The target is a bacterial GAF domain-containing protein. Its site spans helix, strand and loop residues, mixing aromatic side chains with charged groups and accessible backbone.

Target sequence: MHALHFSASDKAALYREVLPQIESVVADEADWVANLANTAAVLKEAFGWFWVGFYLVDTRSDELVLAPFQGPLACTRIPFGRGVCGQAWAKGETVVVKDVNAHPDHIACSSLSRSEIVVPLFSDGRCIGVLDADSEHLAQFDETDALYLGELAKILEKRFEASRQAV

Starting nanobody sequence: QVQLVESGGALVQPGGSLRLSCAASGFTFNEGTISWYRQAPGKEREWVAAINPRSAPTSYEDSVKGRFTISRDDARNTVYLQMNSLKPEDTAVYYCARRGYLNGINQRYWGQGTQVTVSS

Here is the predicted structure of the unmutated complex.
Amino acid sequence: MHALHFSASDKAALYREVLPQIESVVADEADWVANLANTAAVLKEAFGWFWVGFYLVDTRSDELVLAPFQGPLACTRIPFGRGVCGQAWAKGETVVVKDVNAHPDHIACSSLSRSEIVVPLFSDGRCIGVLDADSEHLAQFDETDALYLGELAKILEKRFEASRQAV
Amino acid sequence: QVQLVESGGALVQPGGSLRLSCAASGFTFNEGTISWYRQAPGKEREWVAAINPRSAPTSYEDSVKGRFTISRDDARNTVYLQMNSLKPEDTAVYYCARRGYLNGINQRYWGQGTQVTVSS
Repeated sequence: MHALHFSASDKAALYREVLPQIESVVADEADWVANLANTAAVLKEAFGWFWVGFYLVDTRSDELVLAPFQGPLACTRIPFGRGVCGQAWAKGETVVVKDVNAHPDHIACSSLSRSEIVVPLFSDGRCIGVLDADSEHLAQFDETDALYLGELAKILEKRFEASRQAV
Repeated sequence: QVQLVESGGALVQPGGSLRLSCAASGFTFNEGTISWYRQAPGKEREWVAAINPRSAPTSYEDSVKGRFTISRDDARNTVYLQMNSLKPEDTAVYYCARRGYLNGINQRYWGQGTQVTVSS
């Protein structure tokens, strides 16, 4: 069992503390779902965001389907290209939304969300899901979050590859 | 190994139409999102449209919705962008793109681009 430690108050410094701890936790576990669940739990504890979690691509329906998360009840399915999550999937890029109520085609899964960041995850050049974080505050997320959550996505992608290939 | 080749760019009058083609090789064509981007002079490259494999759902930038249609032909490993009601603002080099995975790195691959000019 990993003991978590978060002491920094500066956002970039907090990411630098948190990411190695997440990497250690997921390295000790082979199960993809368990690693997503623990990743969401660590991010929630460290950053206190209103909602943080994952959606995974279901290629049969072309939807993102709700996967492990921390926070209140969420939408269970998001179509390709719809909402911030569907747009991140379609673009294959991190999307940072300063104000969700001003964002085109926002899907309001929670009425309390004000800002959002969505980071896609890849395997073999295809999107397998997204990391989604929502805040009750405007402009919570910026290029610092995009940088470090992008690095986290790479850590998780490596764990997915290890689990998928049946080494 | 990985190659994307765009074609079909031309000079057209406002209100005109063009169809761009993106021929893909070195990927599993039916497994990834293929996108069109464009870059106008002096501006950053912007996303235009994307198409997923199989059931082929599509997504479009707001400024092109209803005018542009992305489609795919799996037999030819080709993605198309049908552009109707062209405006001078659509003048750009158009690129197709797809992500690939090489040596543990997910990265986006680009074609060389095809010039579309909308001018009277």

All structures and effects on binding here are a model's predictions, presumably reasonable but not measured. Numbering is sequential along each chain and follows no antibody scheme.

At the start, the binder's CDR2 lies against target Asp62 and Phe80, while CDR3 reaches target Lys91 to Glu93 and Phe122 to Gly125. Each variant is made from the reference, the best design so far, and compared with it. Replaced residues are always the binder's, and their contact partners are the target's.

The first variant combines N52S, S55L and Y101I. Asn52 rests on target Phe80, Ser55 hydrogen-bonds to Asp62, and Tyr101 lies against Asp124. Versus the reference, this variant is predicted to be the weaker binder. The new residues keep those partners, but Leu55 bonds to Asp62 only through its backbone, and binder Asn106 loses its bond to Gly125. Poorer hydrogen bonding may be the cost.

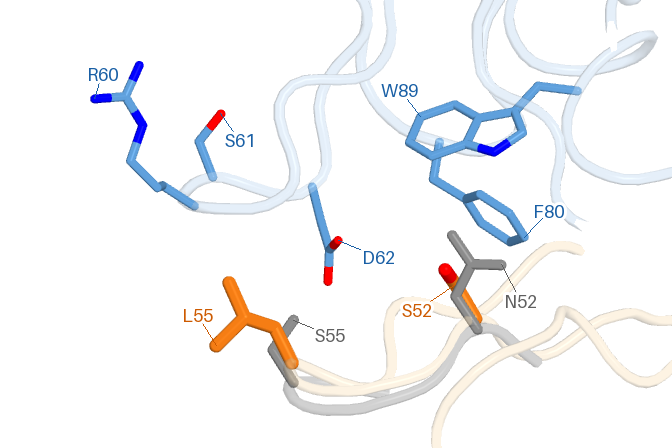
N52S and S55L near target Ser61, Asp62 and Phe80, with old side chains gray, new ones orange and target residues blue. Each close-up shows one of several predicted models, with close polar atoms joined by dashes; some don't hold up in repeat predictions, and the text doesn't count them.

R99D replaces an arginine that bonds to the backbone of target Gly92 and lies against Phe122 and Gly125. This replacement greatly weakens predicted binding. No reliable pose emerges, but a short, charged aspartate probably suits this largely nonpolar patch poorly.

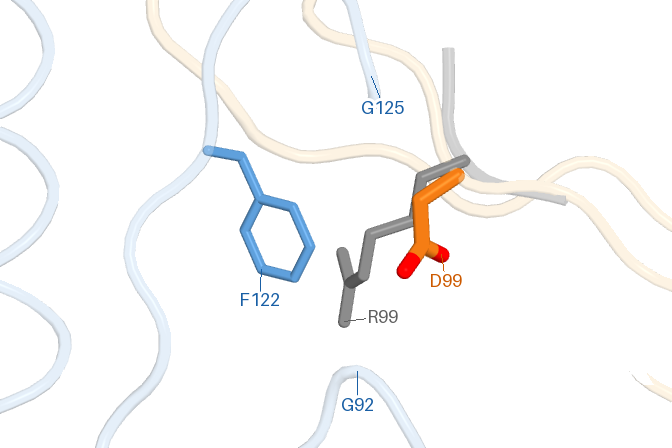
R99D, laid onto the reference pose, near target Gly92, Phe122 and Gly125.

G32Y adds a side chain in CDR1, where glycine only grazes target Arg126. As a variant of the reference, G32Y is a stronger binder in the model, and it becomes the reference. Tyr32 lies against Gly125 and Arg126 and hydrogen-bonds to Asp124 and Arg126. Its ring and hydroxyl apparently engage unused surface, outweighing the loss of binder Asn106's bond to Gly125.

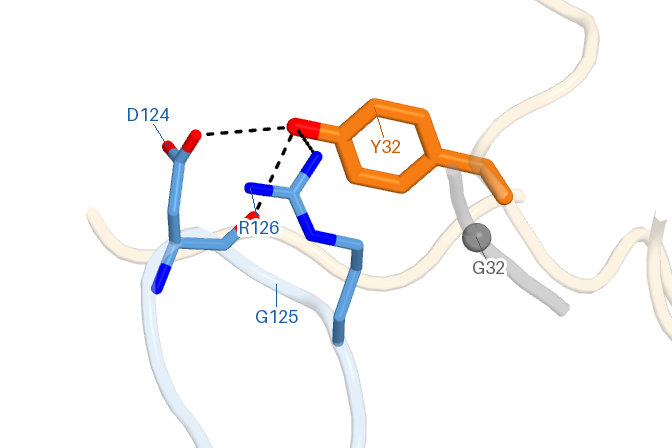
G32Y beside target Asp124, Gly125 and Arg126.

N52I, T58Y and S59V alter CDR2 around target Phe80, which Asn52 and Ser59 contact and Thr58 brushes. Asn52 now also bonds to Asp62. The variant shows greatly reduced predicted binding. Without a dependable pose, no single replacement can be blamed.

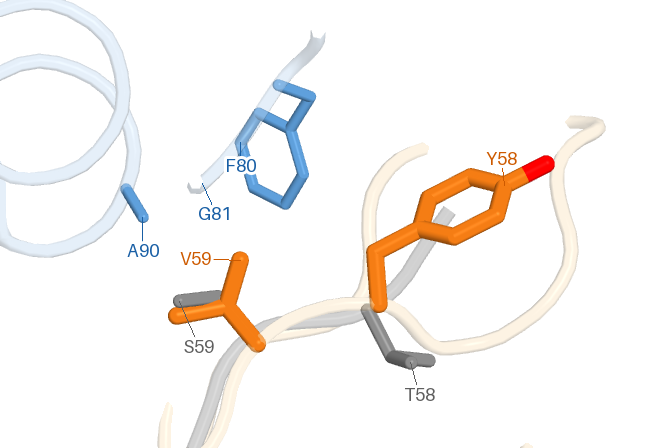
T58Y and S59V near target Phe80, Gly81 and Ala90.

N52L, R99Y and R108S come next. Asn52 touches target Asp62 and Phe80, both arginines bond to the Gly92 backbone, and Arg108 also bonds to the Lys91 backbone and forms a salt bridge with Glu93. The variant's modelled grip is looser than before. Leu52 adds contact with Trp89 and Tyr99 rests on Gly92 and Phe122, but Ser108 has no lasting partner. Losing the polar contacts of Arg108 plausibly contributes.

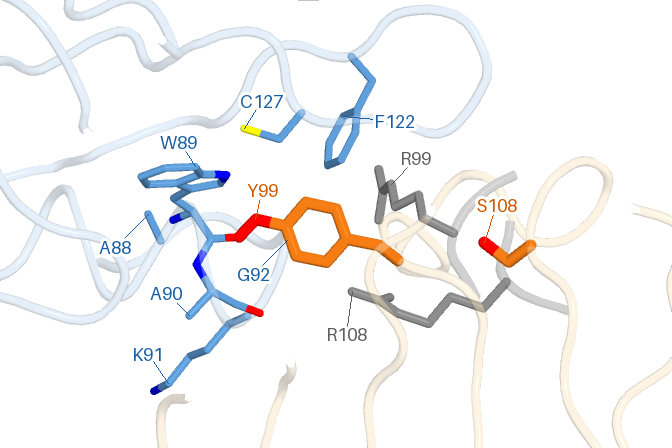
R99Y and R108S near target Lys91, Gly92 and Phe122.

R54Y, A56I and N106M change peripheral residues: Arg54 leans on target Thr59, while Ala56 and Asn106 scarcely reach Asp62 and Glu157, respectively. Against the reference, this variant is expected to be much the weaker binder. Its placement is uncertain, so contacts offer no explanation.

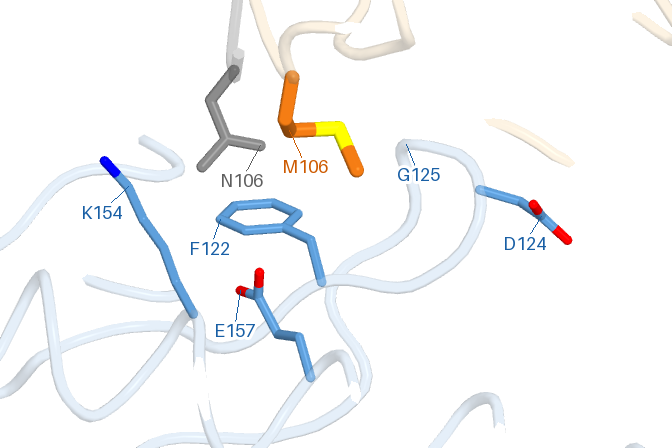
N106M near target Phe122, Gly125 and Glu157.

N52L, P53L, R54K and S59F all fall in CDR2. Asn52 and Ser59 touch target Phe80, Arg54 touches Thr59, and Asn52 bonds to Asp62, which Pro53 skims. Together the replacements sharply weaken predicted binding. The model finds no convincing pose; added bulk and the loss of proline might distort the loop.

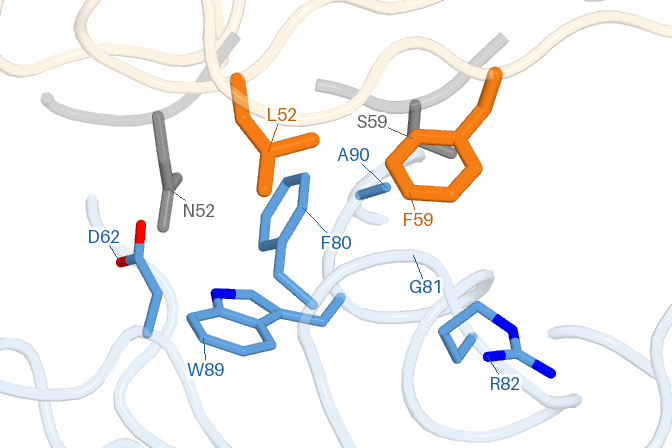
N52L and S59F near target Asp62, Phe80 and Trp89.

N52S alone shortens the residue that bonds to target Asp62 and rests on Phe80. The result is computed to be a far weaker binder than the reference. Serine keeps both interactions, and although binder Trp47 leaves Ala90, other packing is gained. The contacts do not explain so large a drop.

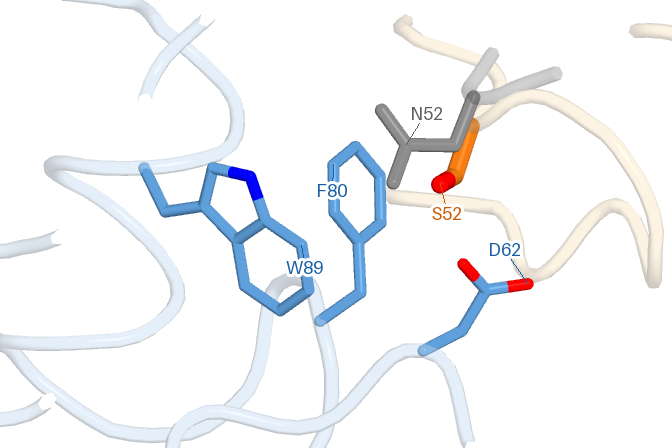
N52S beside target Asp62, Phe80 and Trp89.

Y101T replaces a CDR3 tyrosine that has no persistent target contact in the reference. The variant shows improved predicted binding and is carried forward. Thr101 settles against target Asp124, suggesting that a compact polar residue fits this loop more easily.

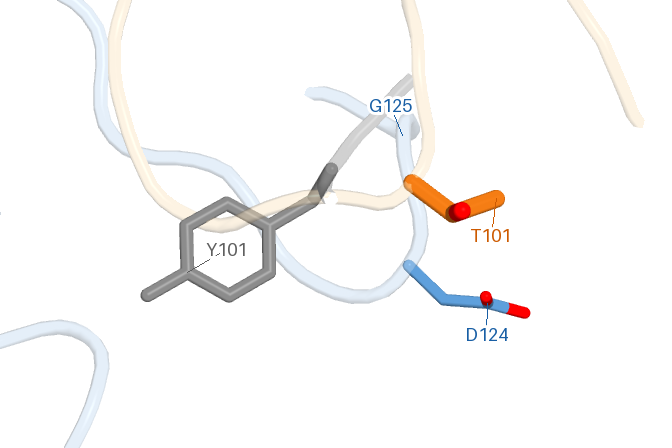
Y101T beside target Asp124 and Gly125.

P57R replaces a proline lying against target Asp62 and Phe80. The predicted grip is about as tight as before, and the reference stands. Arg57 keeps the Phe80 contact and bonds to the Asp62 backbone, a gain perhaps offset by the loss of proline's rigidity.

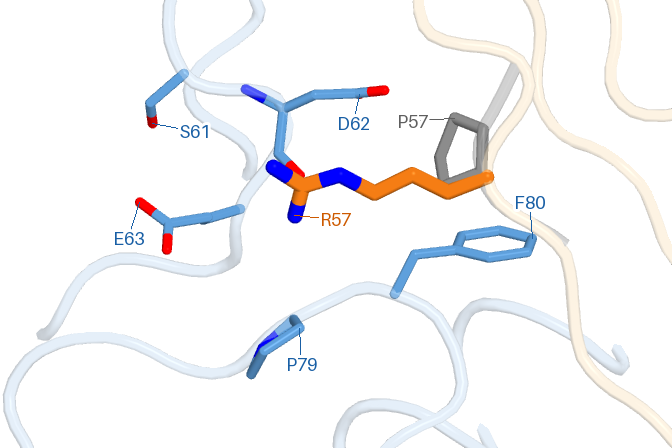
P57R near target Asp62, Pro79 and Phe80.

N52L puts a nonpolar side chain where asparagine rests on target Phe80. Compared with the reference, this variant is predicted to be the weaker binder. Leu52 touches Asp62, Phe80 and Trp89, while binder Thr101 leaves Asp124. The broader packing may not repay placing hydrocarbon beside a carboxylate.

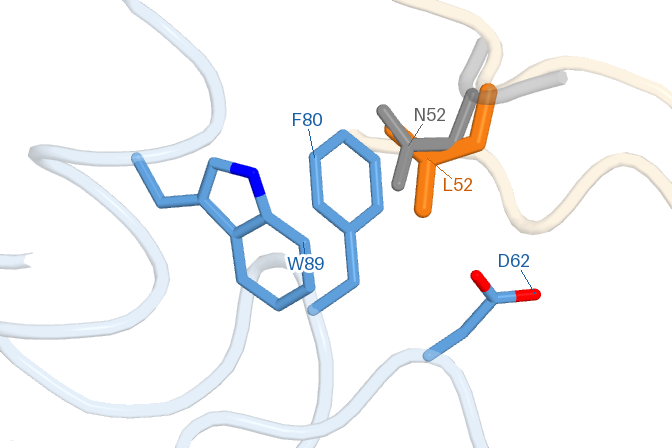
N52L beside target Asp62, Phe80 and Trp89.

Y32Q removes the tyrosine that bonds to target Asp124 and covers Gly125 and Arg126. This CDR1 replacement weakens computed binding. Gln32 only brushes those three residues, so a flexible polar side chain seems a poor substitute for the broad ring and its hydroxyl.

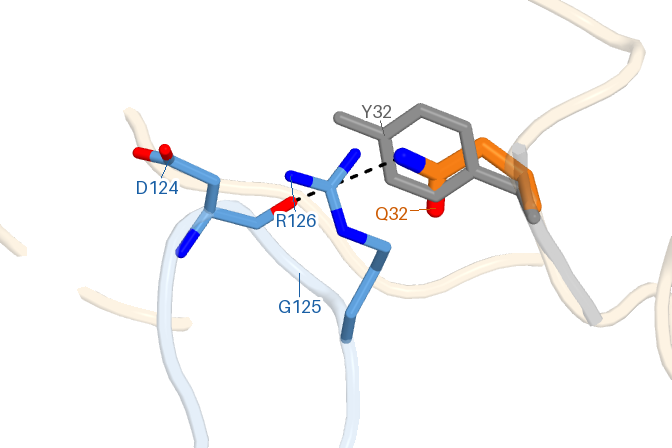
Y32Q beside target Asp124, Gly125 and Arg126.

R54S, S55T, R99I and N106R span two loops. Arg54 grazes target Thr59, Ser55 bonds to Asp62, Arg99 contacts Gly92, Phe122 and Gly125, and Asn106 has no stable partner. The combination is a stronger binder by prediction, and all four replacements enter the reference. Ser54 bonds to the Thr59 backbone, and Thr55 to Asp62 through both backbone and side chain. Ile99 keeps arginine's three partners without its hydrogen bond, while Arg106 lies on Phe122 and forms a salt bridge with Glu157. These gains apparently outweigh some lost contact with Asp124, though the credit cannot be divided.

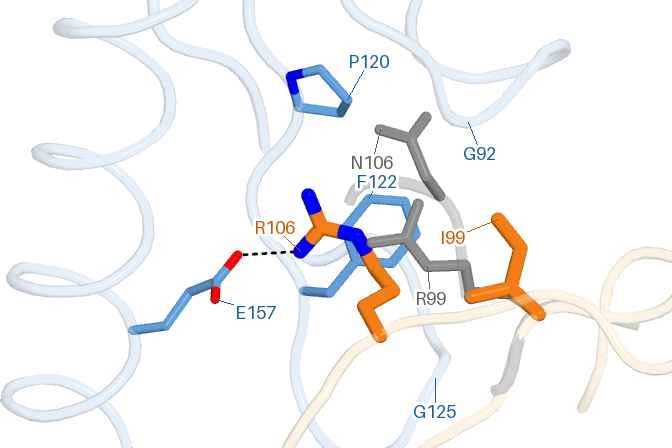
R99I and N106R near target Gly92, Phe122, Gly125 and Glu157.

Y32F, N52D and T58I follow. Tyr32 bonds to target Arg126 and the Asp124 backbone, Asn52 bonds to Asp62, and Thr58 skims Phe80. The variant shows much reduced binding in the model. Phe32 keeps its packing but loses both bonds, Asp52 sits near the like-charged Asp62, and Ile58 adds little. The missing hydroxyl and charge repulsion are both plausible causes.

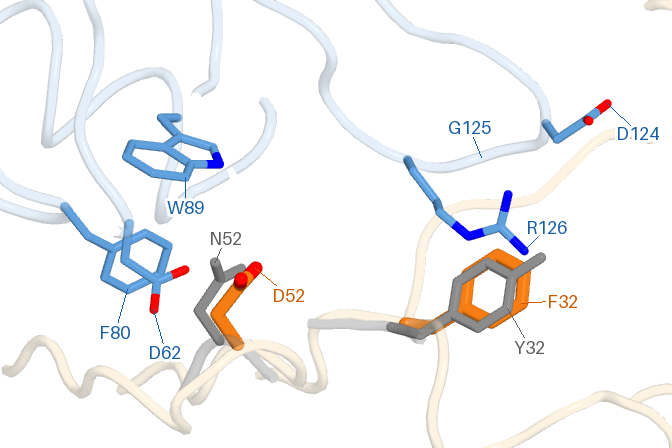
Y32F and N52D with target Asp62, Phe80, Asp124 and Arg126.

P57R is now made in the current reference, where Pro57 still lies against target Asp62 and Phe80. The expected grip is looser than before. Arg57 retains both partners and bonds to the Ser61 backbone, so its contacts leave the decline unexplained.

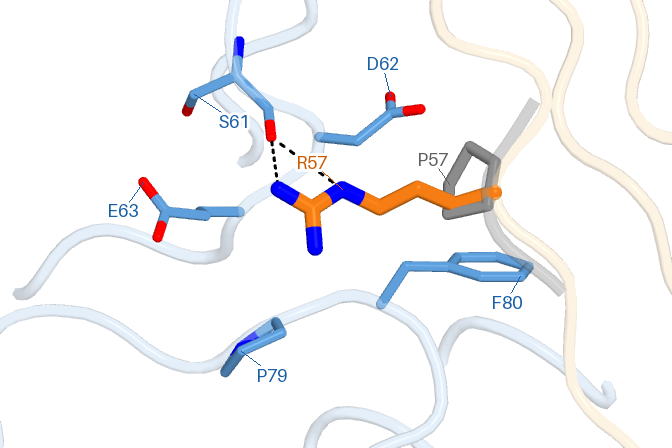
P57R near target Ser61, Asp62 and Phe80.

N52V, T55H and R108H replace two residues that bond to target Asp62 and the arginine that holds Lys91 and Glu93. Versus the reference, this variant is predicted to be by far the weaker binder. Val52 keeps only Phe80, His55 has no lasting contact, and His108 hardly reaches its partners. Losing polar anchors in both loops is the likely reason.

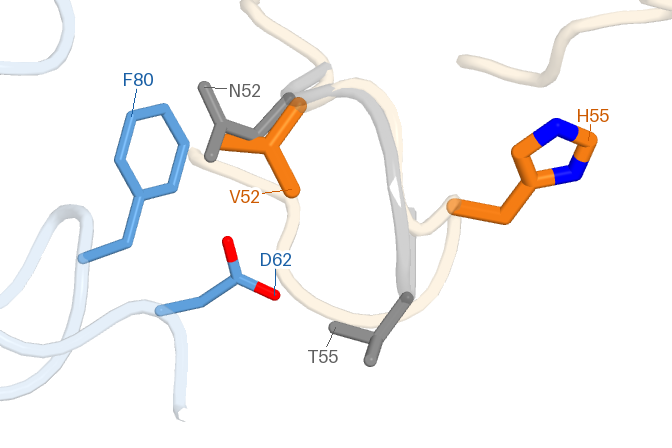
N52V and T55H near target Asp62 and Phe80, with the old binder laid onto the new pose.

N52S, T55K and P57R surround target Asp62, to which Asn52 and Thr55 bond; Pro57 rests on it and on Phe80. As a variant of the reference, this trio is modelled as a stronger binder and is adopted. Ser52 and the Lys55 backbone bond to Asp62, while Arg57 bonds to the backbones of Ser61 and Asp62 and lies along Pro79 and Phe80. Positive charge may suit this acidic stretch. Since neither N52S nor P57R helps alone in earlier references, their effects seem to depend on their neighbours.

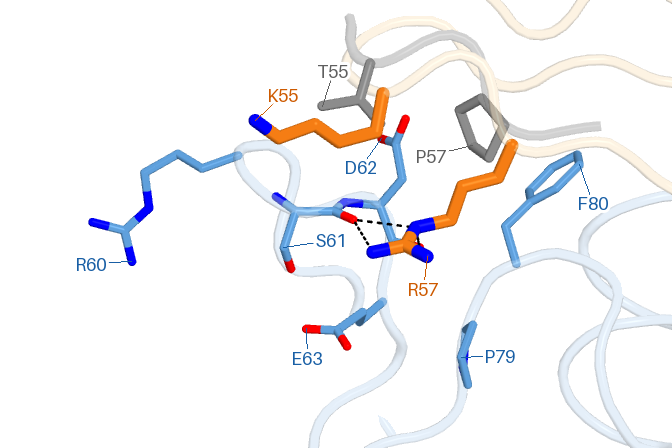
T55K and P57R near target Ser61, Asp62, Glu63, Pro79 and Phe80.

S54T, A56D and G100K change a serine that bonds to target Thr59 and Asp62, an alanine that grazes Asp62, and a glycine that grazes Gly125. The replacements leave predicted binding about as it is and are not kept. Thr54 preserves the bonds and adds contact with Arg60, while binder Glu31 loses its packing against Arg126. Asp56 and Lys100 hardly engage the target, which may be why their charges matter little.

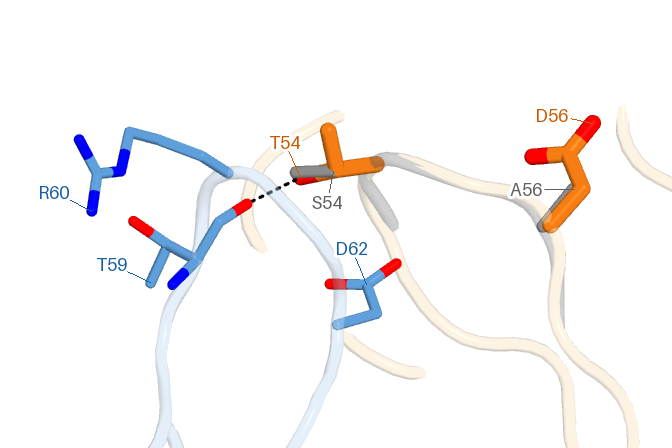
S54T and A56D near target Thr59, Arg60 and Asp62.

The best design overall carries G32Y, N52S, R54S, S55K, P57R, R99I, Y101T and N106R. It is predicted to bind far better than the starting nanobody, through a confidently modelled interface.

Final sequence: QVQLVESGGALVQPGGSLRLSCAASGFTFNEYTISWYRQAPGKEREWVAAISPSKARTSYEDSVKGRFTISRDDARNTVYLQMNSLKPEDTAVYYCARIGTLNGIRQRYWGQGTQVTVSS

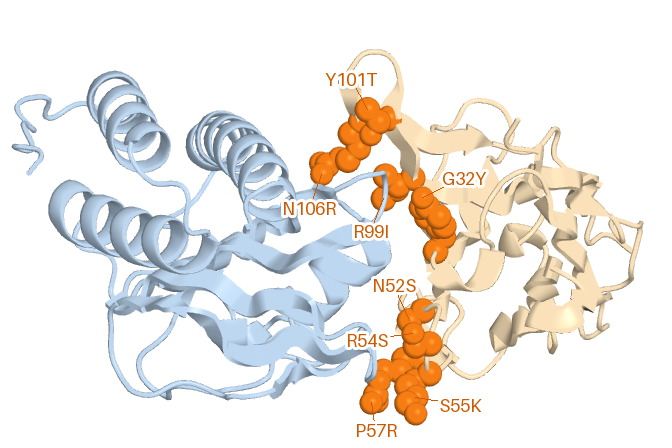
The final complex, with the target pale blue, the binder pale orange and side chains that differ from the start as orange spheres.

The predictions favor a binder that engages this target with all three loops. In CDR1 they favor tyrosine at position 32, with a ring to cover target Gly125 and Arg126 and a hydroxyl for hydrogen bonding. In CDR2 they favor hydrogen-bond donors around target Asp62 and packing against Phe80, supplied here by small polar residues at 52 and 54 together with long basic ones at 55 and 57. In CDR3 they favor an aliphatic surface at 99 and arginine at 106 against target Phe122, a pairing seen only within a larger change, and Arg108 against target Lys91 and Glu93. The binder's Trp47 and Ala50 add packing around target Ala90.

They disfavor aspartate at 99, glutamine at 32 and leucine at 52. Combined replacements also argue against removing the hydroxyl of Tyr32, placing an acid at 52 or shortening Arg108. Positions 52, 55 and 57 are best judged as a set, because a replacement that lowers predicted binding alone can belong to a combination that raises it.